The target is a lipocalin-like domain-containing protein.

Target sequence: MGNIPFKPDTTMIKYCFIIIALLAVSCKKENSNPNSDNIVGRWQLTSYGGGFDGKTYYPAANEVTIITFNADETYLKTVNGNTTANGKYSLGQVLSIYSGKNDNALKFDNQSNWNVISIKNTTLEINSNAYDGGGSTYVRK

Starting antibody Fv, each chain numbered sequentially from 1: VH: DVQLVESGGGLVQPGGSLRLSCTVSGIDISLYLMTWVRQAPGKGLEYIGYIRSSGSTYYADSVKGRFTISKDTSKNTVYLQMNSLRAEDTAVYYCARDTGDSHFFSLWGQGTLVTVSS VL: DIQMTQSPSTLSASVGDRVTITCQSSQNSYSNIVASWYQQKPGKAPKLLIYWNKKLQSGVPSRFSGSGSGTEFTLTISSLQPDDFATYYCAGVTYASPLTFGQGTKLEIK

Predicted structure:
Amino acid sequence: MGNIPFKPDTTMIKYCFIIIALLAVSCKKENSNPNSDNIVGRWQLTSYGGGFDGKTYYPAANEVTIITFNADETYLKTVNGNTTANGKYSLGQVLSIYSGKNDNALKFDNQSNWNVISIKNTTLEINSNAYDGGGSTYVRK
Amino acid sequence: DVQLVESGGGLVQPGGSLRLSCTVSGIDISLYLMTWVRQAPGKGLEYIGYIRSSGSTYYADSVKGRFTISKDTSKNTVYLQMNSLRAEDTAVYYCARDTGDSHFFSLWGQGTLVTVSS
Amino acid sequence: DIQMTQSPSTLSASVGDRVTITCQSSQNSYSNIVASWYQQKPGKAPKLLIYWNKKLQSGVPSRFSGSGSGTEFTLTISSLQPDDFATYYCAGVTYASPLTFGQGTKLEIK
């Protein structure tokens, strides 16, 4: 817990920690793969962190960042319509540094580590499962 | 109890190569950013570069293109490969790590001396 | 990237004195800098004193304090002790920039 970037604004810390509380997974019982169904679509970035200063930042009103997750396990990231990243992604479970339990996770093909994920209503949160990586929050489009 | 131990320093001629190691106990380096810092004799501290948990690296301009940081997480060890060494690379080399509640270097090794001289 | 400039480069003082060391960004970028302070004695690795501008690291005596924001930061020792004669380094980070050290301040016994 101690390696989440420190912030001068306590409100932003609360925002990051909400993801951890939502990580109880019961998808094996009744339904198919809810992570696969829920993450597919278009998501607009609302906040990000993980810089050396430990602060949370918000995109400017005229800077629209979209990440799209496709059902074929590819993704595309754009800023104002211009591609900034693409590739494949994987869904899985990892031992979370945030909860100490196995949580839903996402791995981009260009990374060696997993990200802990949470989807609540129209909000997606993606947090690195490492102390130096920070996190990001998105809203469904 | 966390310890960082640098090794691999010594005398090397200009143009030569040397690999330093930082062996870490007490934490899993795959979860942390790991850093190299150096200090020439009688001079100040110079940030050299890092390797992130993700494997991404960064290098200061003074060493970019000549030094490479890597890690072996199964050995919990970080490496600094130094090539095309110059006299100005003579320094004590430290590895360092941020603790869990800060982004600044609260944990340092004892350092290993590299001397580049003909 | 950013540069951190300390002043003074050398400071002579006596036990019991209050001393202040200043660290300033050389860039007028309006980037928010977060500072830390380190103490180093000859032949030893640096020791973290202050992080997040003003937070005291565990085990560091309360006579050490940090202050400042923006581009200017200070380390204060309220009453010098014999153990405090050492070299002091500031360091700064921004969101995008990794840590940059100041050039150091040598604190000598007068």
């Amino acid at each position: 817990m101690g390696n989440i970037p420190f912030k001068p604004d306590t409100t932003m810390i609360k925002y990051c920690f909400i993801i951890i509380a939502l990580l109880a997974v019961s998808c094996k019982k009744e339904n198919s793969n809810p992570n696969s169904d829920n993450i597919v679509g278009r998501w607009q970035l609302t906040s990000y962190g993980g810089g050396f200063d430990g602060k949370t930042y918000y995109p400017a009103a005229n800077e629209v960042t979209i990440i799209t997750f496709n059902a074929d396990e590819t993704y595309l990231k754009t800023v104002n319509g211009n591609t900034t990243a693409n590739g494949k992604y994987s869904l899985g479970q990892v031992l979370s540094i945030y909860s100490g339990k196995n949580d839903n996770a996402l791995k981009f093909d260009n990374q060696s580590n997993w990200n802990v994920i949470s989807i609540k209503n129209t909000t997606l949160e993606i947090n690195s499962n490492a102390y130096d990586g920070g996190g990001s929050t998105y809203v469904r489009k | 109890d966390v310890q960082l131990v640098e090794s691999g320093g010594g005398l090397v001629q200009p143009g030569g190569s040397l690999r330093l190691s930082c062996t870490v106990s007490g934490i899993d380096i795959s979860l942390y950013l790991m850093t190299w810092v150096r200090q020439a004799p009688g001079k100040g501290l110079e940030y050299i570069g890092y390797i992130r948990s993700s494997g991404s690296t960064y290098y200061a301009d003074s060493v970019k293109g000549r030094f490479t940081i890597s890690k072996d997480t199964s050995k919990n060890t970080v490496y600094l490969q130094m090539n095309s060494l110059r006299a100005e690379d003579t320094a004590v080399y430290y590895c360092a790590r941020d603790t869990g509640d800060s982004h600044f270097f609260s944990l340092w090794g004892q350092g290993t001396l590299v001397t580049v001289s003909s | 990237d950013i540069q951190m400039t300390q002043s003074p480069s050398t400071l002579s003082a006596s036990v019991g004195d209050r001393v202040t060391i200043t660290c300033q960004s050389s860039q007028n970028s309006y980037s928010n800098i977060v500072a830390s302070w380190y103490q180093q004695k000859p032949g030893k690795a640096p020791k973290l004193l202050i992080y997040w501008n003003k937070k005291l690291q565990s085990g560091v005596p309360s006579r050490f304090s940090g202050s400042g924001s923006g581009t200017e930061f200070t380390l204060t020792i309220s009453s010098l002790q014999p153990d405090d004669f050492a070299t002091y380094y500031c360091a700064g980070v921004t969101y995008a920039s990794p840590l940059t050290f100041g050039q150091g301040t040598k604190l000598e016994i007068k």

Every structure and every effect on binding described here is computed by a structure prediction model; none has been measured in a laboratory.

### Mutant 1: heavy-chain Y32→W, light-chain T94→N

Problem: The starting design is the current lead. Heavy-chain Y32, in CDR-H1, lies against target Y131. Light-chain T94, in CDR-L3, makes only marginal contact with target F52 and D53. What happens when Y32→W and T94→N are made together?

Solution: The mutant scores level with the current lead, which stays in place. Heavy-chain W32 still rests against target Y131, and light-chain N94 remains marginal to F52 and D53. Tryptophan, like tyrosine, is a large aromatic residue with a polar group, which probably explains why it can stand in here.

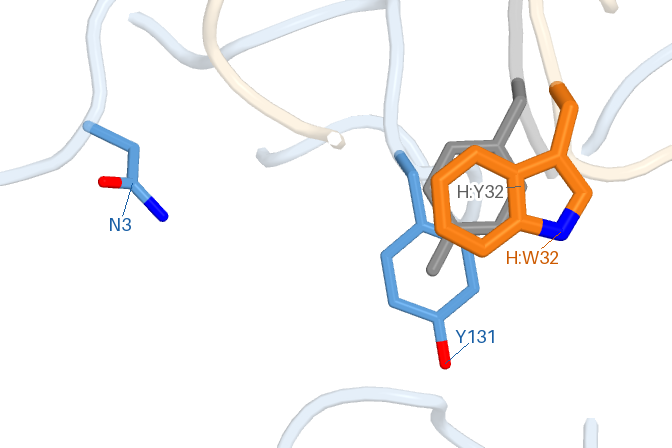
Close-up of heavy-chain Y32→W with target N3 and Y131, the old side chain in gray, the new one in orange and the target's residues in blue. Only one of the repeated predictions is pictured each time, with dashes for its possible hydrogen bonds; some don't hold up in repeat predictions, and the text doesn't count them.

### Mutant 2: heavy-chain Y32→L

Problem: The same CDR-H1 position is changed alone, Y32→L. In the current lead, the tyrosine lies against target Y131. Can an aliphatic side chain take over?

Solution: This mutant scores far below the current lead and is not carried forward. The model does not settle on a reliable placement, so no new contacts can be read. Leucine has neither the aromatic ring nor the polar group that tyrosine and tryptophan share, and that is the likely source of the loss.

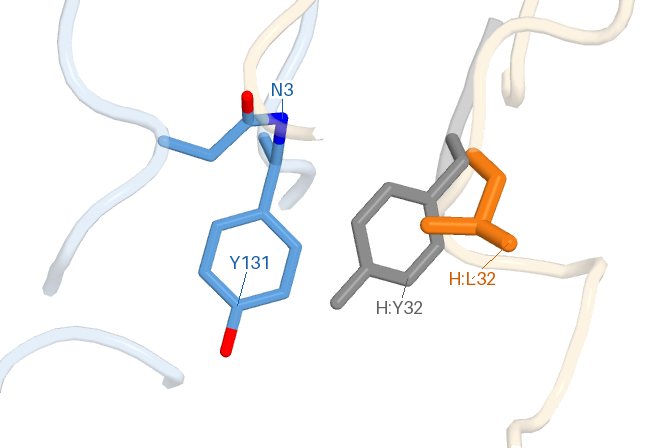
Close-up of heavy-chain Y32→L, laid onto the earlier design's pose, with target N3 and Y131.

### Mutant 3: light-chain V34→T

Problem: Light-chain V34, in CDR-L1, sits against target D53, an acidic residue, with the basic K55 close by. The change V34→T keeps a similar size but adds a hydroxyl group. How does it compare?

Solution: By the score it is superior, and it becomes the current lead. Light-chain T34 now hydrogen-bonds to target K55 and lies against it. Nearby, the side chain of light-chain W52 gains a hydrogen bond to the backbone of D53. A polar side chain probably suits this charged patch better than valine, which cannot hydrogen-bond through its side chain.

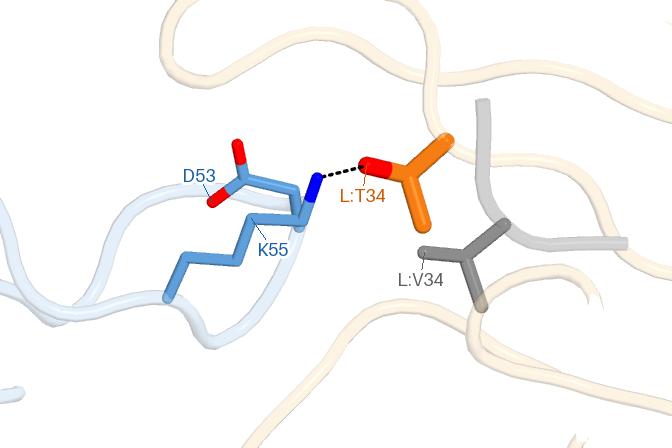
Close-up of light-chain V34→T with target D53 and K55.

### Mutant 4: heavy-chain Y32→F, light-chain A96→P

Problem: Heavy-chain Y32, still against target Y131, becomes phenylalanine, which keeps the ring but drops the hydroxyl. At the same time light-chain A96, a CDR-L3 residue that only grazes target F52, becomes proline. Does the pair hold up?

Solution: The score falls far below that of the current lead, which is retained. Neither new residue has a dependable modelled position. Losing the tyrosine hydroxyl may matter, but proline also restricts the backbone of its loop, and the two changes cannot be separated here.

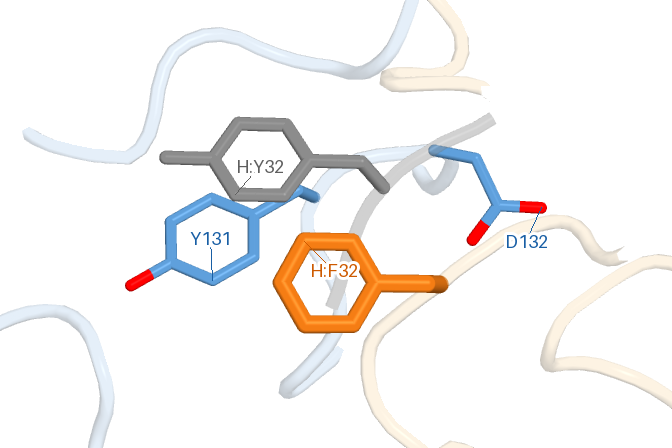
Close-up of heavy-chain Y32→F with target Y131 and D132.

### Mutant 5: heavy-chain G100→H, light-chain S97→F

Problem: Two small residues at the edge of the interface become larger rings. Heavy-chain G100, in CDR-H3, is marginal to target Y131 and D132; light-chain S97, in CDR-L3, is marginal to target F52. What do G100→H and S97→F do together?

Solution: Nothing much changes: the mutant and the current lead score about the same, and the lead stays. Heavy-chain H100 now lies against target Y131, while light-chain F97 still only skims F52. The contacts do not show why the added histidine contact brings no gain.

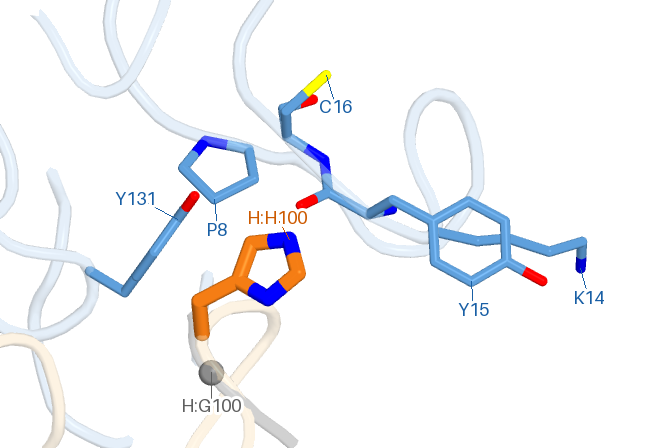
Close-up of heavy-chain G100→H, with the old binder laid onto the new pose, and target P8, K14, Y15, C16 and Y131.

### Mutant 6: light-chain Y95→H

Problem: Light-chain Y95, in CDR-L3, lies among target Y48, G49, G51 and Y57. Its backbone pairs with the backbone of F52 and also hydrogen-bonds to D53. How well does the smaller ring of histidine serve in its place?

Solution: The mutant is inferior by the score, and the current lead stands. The predicted pose shifts: light-chain H95 now meets target I97 and Y98, and its backbone pairs with that of D132 instead. The hydrogen bond from light-chain W52 to D53 disappears. Histidine is probably too small to fill the space tyrosine occupies.

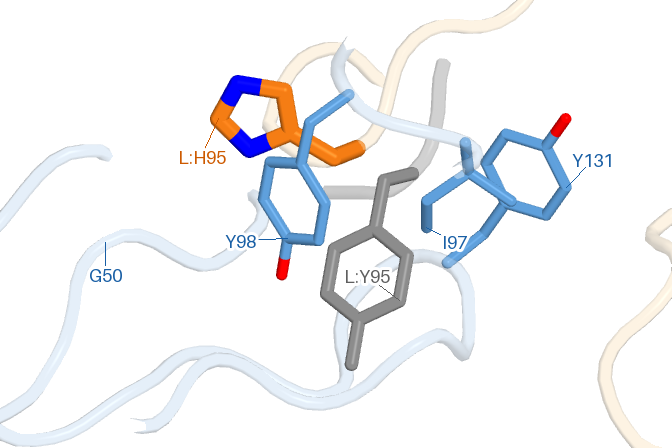
Close-up of light-chain Y95→H, with the old binder laid onto the new pose, and target G50, I97, Y98 and Y131.

### Mutant 7: heavy-chain Y50→R

Problem: Heavy-chain Y50, in CDR-H2, places its aromatic ring against target F52, another aromatic residue. The change Y50→R substitutes a long, positively charged side chain. What follows?

Solution: It scores below the current lead, which is kept. Heavy-chain R50 still touches target F52, and the side chain of heavy-chain R52 gains a hydrogen bond to the backbone of G50, but light-chain W52 loses its bond to D53. A charged side chain is likely a poorer partner for F52 than an aromatic ring.

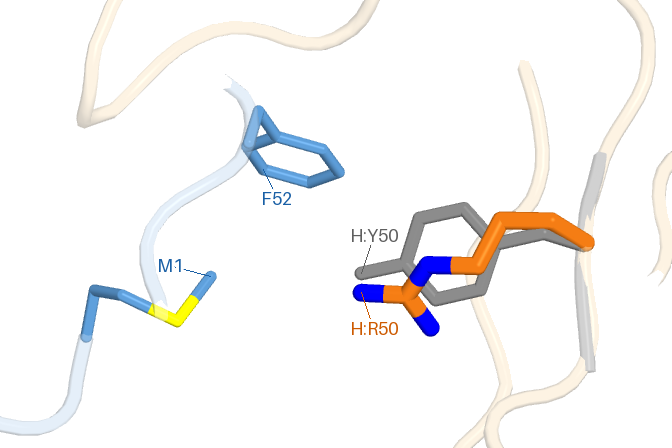
Close-up of heavy-chain Y50→R, with the old binder laid onto the new pose, and target M1 and F52.

### Mutant 8: heavy-chain F104→R

Problem: Heavy-chain F104, in CDR-H3, has only slight contact with target D53. The change F104→R trades a hydrophobic ring for a positive charge near an acidic residue. Does the charge count?

Solution: The two designs are about equal by the score, so the current lead remains. Heavy-chain R104 forms no lasting contact with the target, not even with D53. The original residue contributes little contact, so there is probably little to lose.

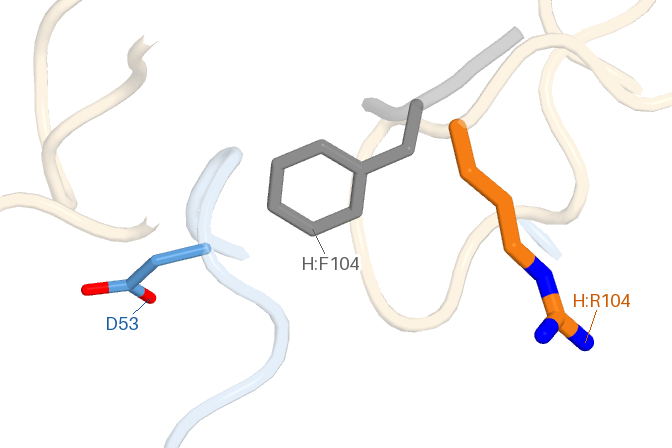
Close-up of heavy-chain F104→R with target D53.

### Mutant 9: heavy-chain R52→S, light-chain T34→R

Problem: Heavy-chain R52, in CDR-H2, forms a salt bridge with target D132 and hydrogen-bonds to its backbone. Light-chain T34 hydrogen-bonds to target K55. Now R52→S removes a positive charge while T34→R adds one. What is the combined effect?

Solution: The result lies far below the current lead, which is unchanged. Neither replacement is placed with confidence. Serine cannot form a salt bridge with D132, and arginine brings a like charge towards K55; either could plausibly do harm, and this mutant does not tell which does.

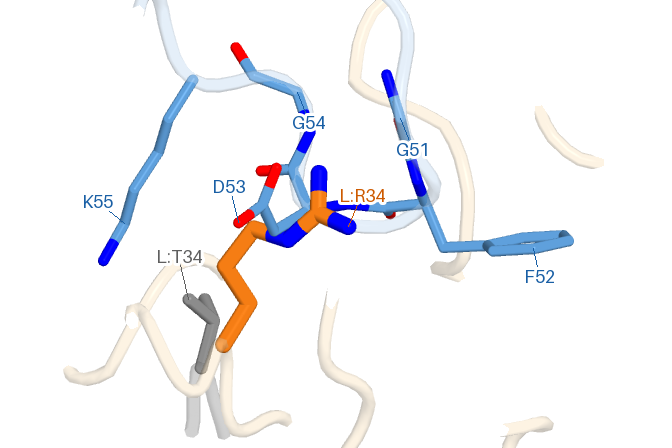
Close-up of light-chain T34→R, laid onto the earlier design's pose, with target G51, F52, D53, G54 and K55.

### Mutant 10: light-chain P98→W

Problem: Light-chain P98, in CDR-L3, rests against target F52. Would the much larger aromatic surface of tryptophan, P98→W, do better there?

Solution: By the score it is far inferior, and the current lead holds. Light-chain W98 does contact F52, and so do heavy-chain L33 and R52. The backbone of heavy-chain S53 also gains a hydrogen bond to target S112, but light-chain T34 loses its bond to K55. Tryptophan is probably too bulky for this spot, so that extra contacts come with a disturbed arrangement.

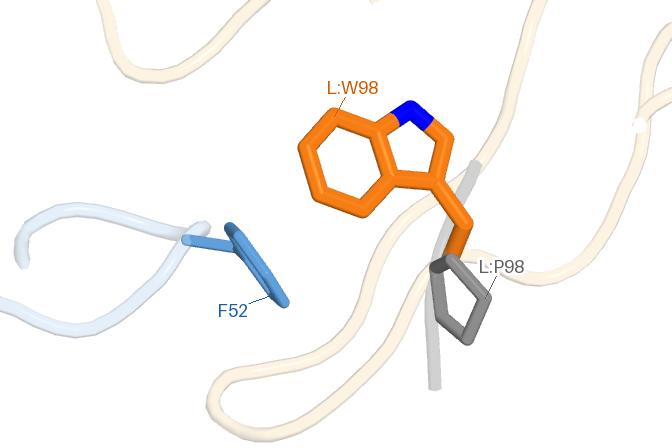
Close-up of light-chain P98→W with target F52.

### Mutant 11: heavy-chain L33→D, light-chain T94→R

Problem: Heavy-chain L33, in CDR-H1, sits against target D132. Light-chain T94 is marginal to target F52 and D53. The changes L33→D and T94→R introduce one negative and one positive charge. How does the pair score?

Solution: Far below the current lead, which is not replaced. The model offers no trustworthy position for either new side chain. Aspartate facing D132 would set two negative charges against each other, a likely problem, though the part played by T94→R is not isolated.

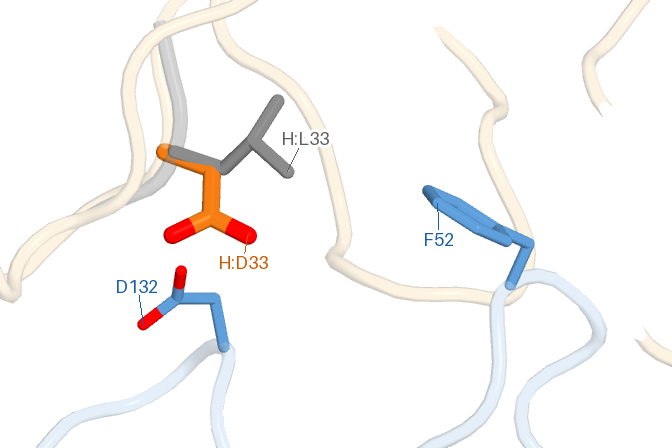
Close-up of heavy-chain L33→D, laid onto the earlier design's pose, with target F52 and D132.

### Mutant 12: heavy-chain S53→G

Problem: Heavy-chain S53, in CDR-H2, hydrogen-bonds through its side chain to target N113 and D132, and through its backbone to D132. The single change S53→G removes the side chain and leaves the backbone. How much does that matter?

Solution: A great deal, by the score: the mutant falls far below the current lead, which stays. Heavy-chain G53 keeps the backbone hydrogen bond to D132, and neighbouring heavy-chain S54 moves against N113. The lost hydroxyl, with its hydrogen bonds, is the probable cause.

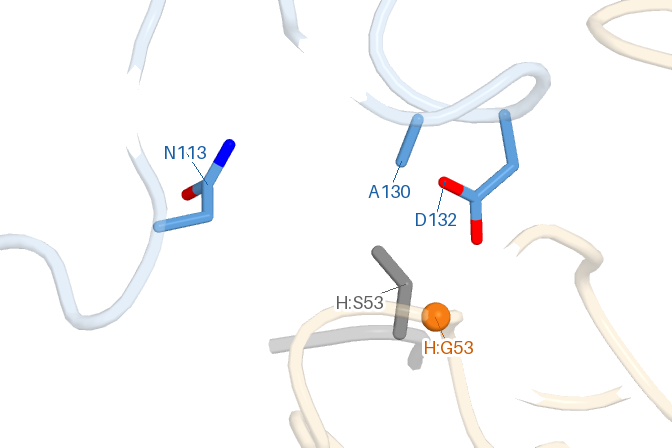
Close-up of heavy-chain S53→G with target N113, A130 and D132.

### Mutant 13: light-chain Y95→V

Problem: Light-chain Y95 is changed again, this time to a small aliphatic residue, Y95→V. The tyrosine still lies among target Y48, G49, G51 and Y57, with backbone bonds to F52 and D53. What does valine retain?

Solution: The mutant scores far below the current lead and is dropped. The pose shifts. Light-chain V95 keeps the backbone pairing with F52 and touches D53 and Y57, but its contacts with Y48, G49 and G51 are gone, as is the backbone bond to D53. Valine is likely too small to fill the tyrosine's place.

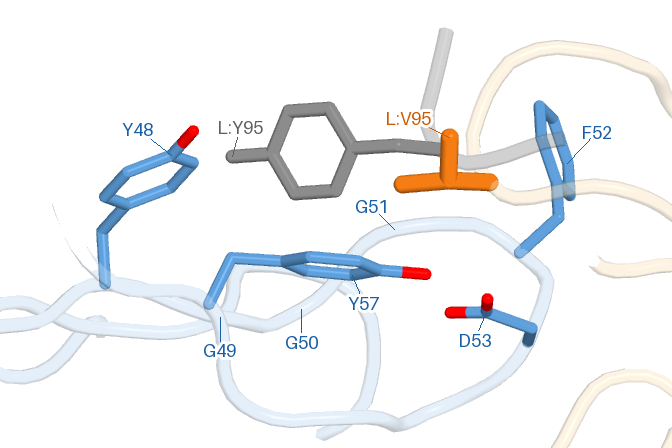
Close-up of light-chain Y95→V with target Y48, G49, G50, G51, F52, D53 and Y57.

### Mutant 14: heavy-chain S102→G, light-chain V93→G

Problem: Heavy-chain S102, in CDR-H3, lightly touches target F52, D53 and G54. Light-chain V93, in CDR-L3, sits firmly against F52 and D53. Both become glycine. What does the interface lose?

Solution: The score is far inferior to that of the current lead, which remains. Heavy-chain G102 keeps its light contacts, but light-chain G93 has no lasting one. Light-chain T34 and W52 lose their hydrogen bonds to K55 and D53, while new contacts form elsewhere, including one from light-chain N32 to Y57. Losing valine's hydrophobic side chain is a likely contributor, but the changes were made together.

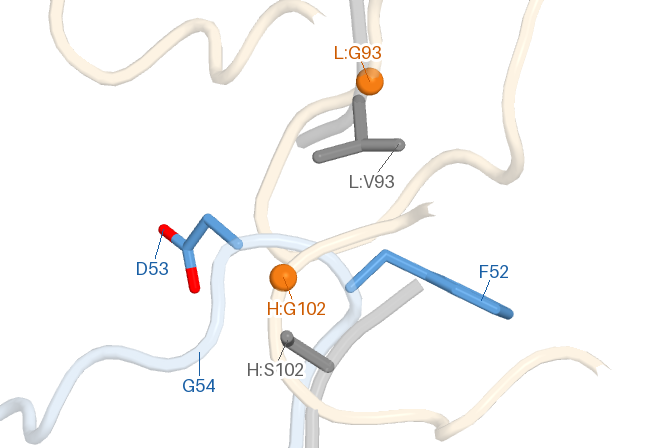
Close-up of heavy-chain S102→G and light-chain V93→G with target F52, D53 and G54.

### Mutant 15: heavy-chain D101→K, heavy-chain H103→A

Problem: Two CDR-H3 residues change. Heavy-chain D101 is marginal to target G51, G54 and Y131. Heavy-chain H103 lies against F52 and pairs with it backbone to backbone. What do D101→K and H103→A achieve together?

Solution: The mutant scores above the current lead and replaces it. Heavy-chain K101 remains marginal but now also reaches D53, and heavy-chain A103 keeps both the contact and the backbone pairing with F52. Exchanging a negative for a positive charge near acidic D53 may help, but the contacts barely change and the gain cannot be assigned to either residue.

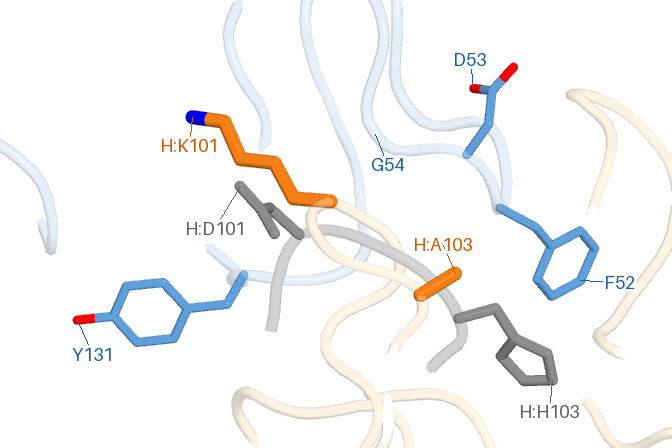
Close-up of heavy-chain D101→K and H103→A with target F52, D53, G54 and Y131.

### Mutant 16: light-chain N32→E, light-chain Y95→H

Problem: Light-chain N32, in CDR-L1, hydrogen-bonds to target Y57. Light-chain Y95 holds its place among Y48, G49, G51 and Y57. The changes are N32→E, which adds a negative charge, and Y95→H. Where does the pair land?

Solution: It is inferior by the score, so the current lead is kept. Light-chain E32 forms a salt bridge with target K55 in place of the bond to Y57. Light-chain H95 keeps its backbone bonds to F52 and D53 but touches only Y57 with its side chain. The smaller ring probably costs more than the salt bridge returns, though the pair does not prove it.

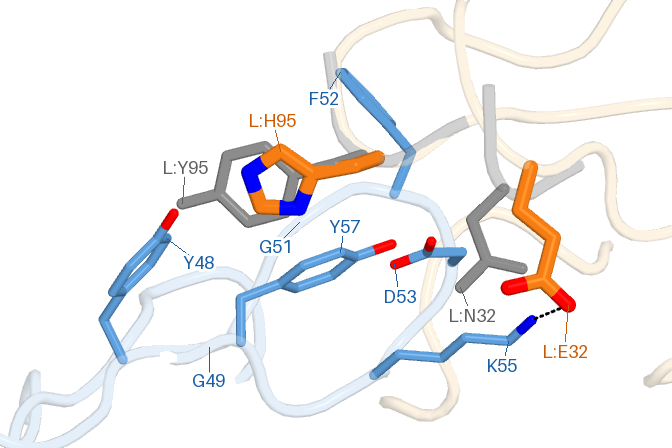
Close-up of light-chain Y95→H and N32→E with target Y48, G49, G51, F52, D53, K55 and Y57.

### The overall best design

The best design by the score is mutant 15, which carries light-chain V34→T with heavy-chain D101→K and H103→A. It ranks far above the starting design in the predictions.

Final design, heavy and light chains: VH: DVQLVESGGGLVQPGGSLRLSCTVSGIDISLYLMTWVRQAPGKGLEYIGYIRSSGSTYYADSVKGRFTISKDTSKNTVYLQMNSLRAEDTAVYYCARDTGKSAFFSLWGQGTLVTVSS VL: DIQMTQSPSTLSASVGDRVTITCQSSQNSYSNITASWYQQKPGKAPKLLIYWNKKLQSGVPSRFSGSGSGTEFTLTISSLQPDDFATYYCAGVTYASPLTFGQGTKLEIK

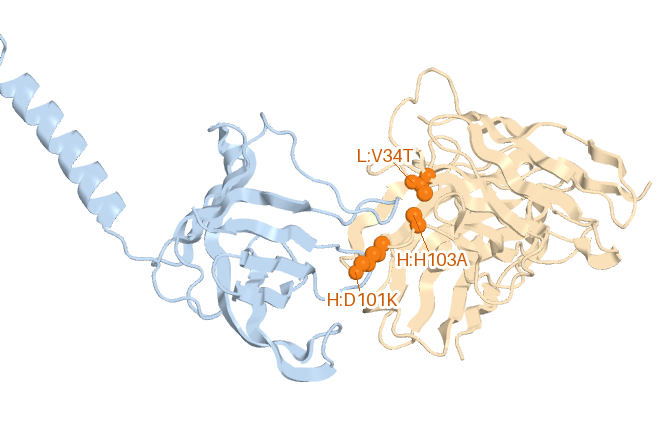
The whole final complex, with the target in pale blue, the binder in pale orange and the side chains that differ from the start as orange spheres.

### What this target wants from a binder

The predictions favor a large aromatic residue at light-chain 95, set among target Y48, G49, G51 and Y57; histidine and valine both score lower. At heavy-chain 32, facing Y131, they favor an aromatic residue with a polar group. Tryptophan is tolerated and leucine is not, while the evidence against phenylalanine is clouded by a second change. Heavy-chain 50 favors tyrosine over arginine against F52.

Around D132 and N113, heavy-chain S53 needs its small hydroxyl side chain. A positive charge at heavy-chain 52 and no negative charge at heavy-chain 33 also make sense beside D132, but both were tested only in pairs. Near K55, light-chain 34 favors threonine over valine; arginine there looks unwise, again from a paired test.

Against F52, light-chain 98 favors compact proline over bulky tryptophan, and light-chain 93 probably needs a hydrophobic side chain. In CDR-H3, position 104 tolerates change, and lysine at 101 with alanine at 103 is favored as a pair. More contact is not in itself a better score.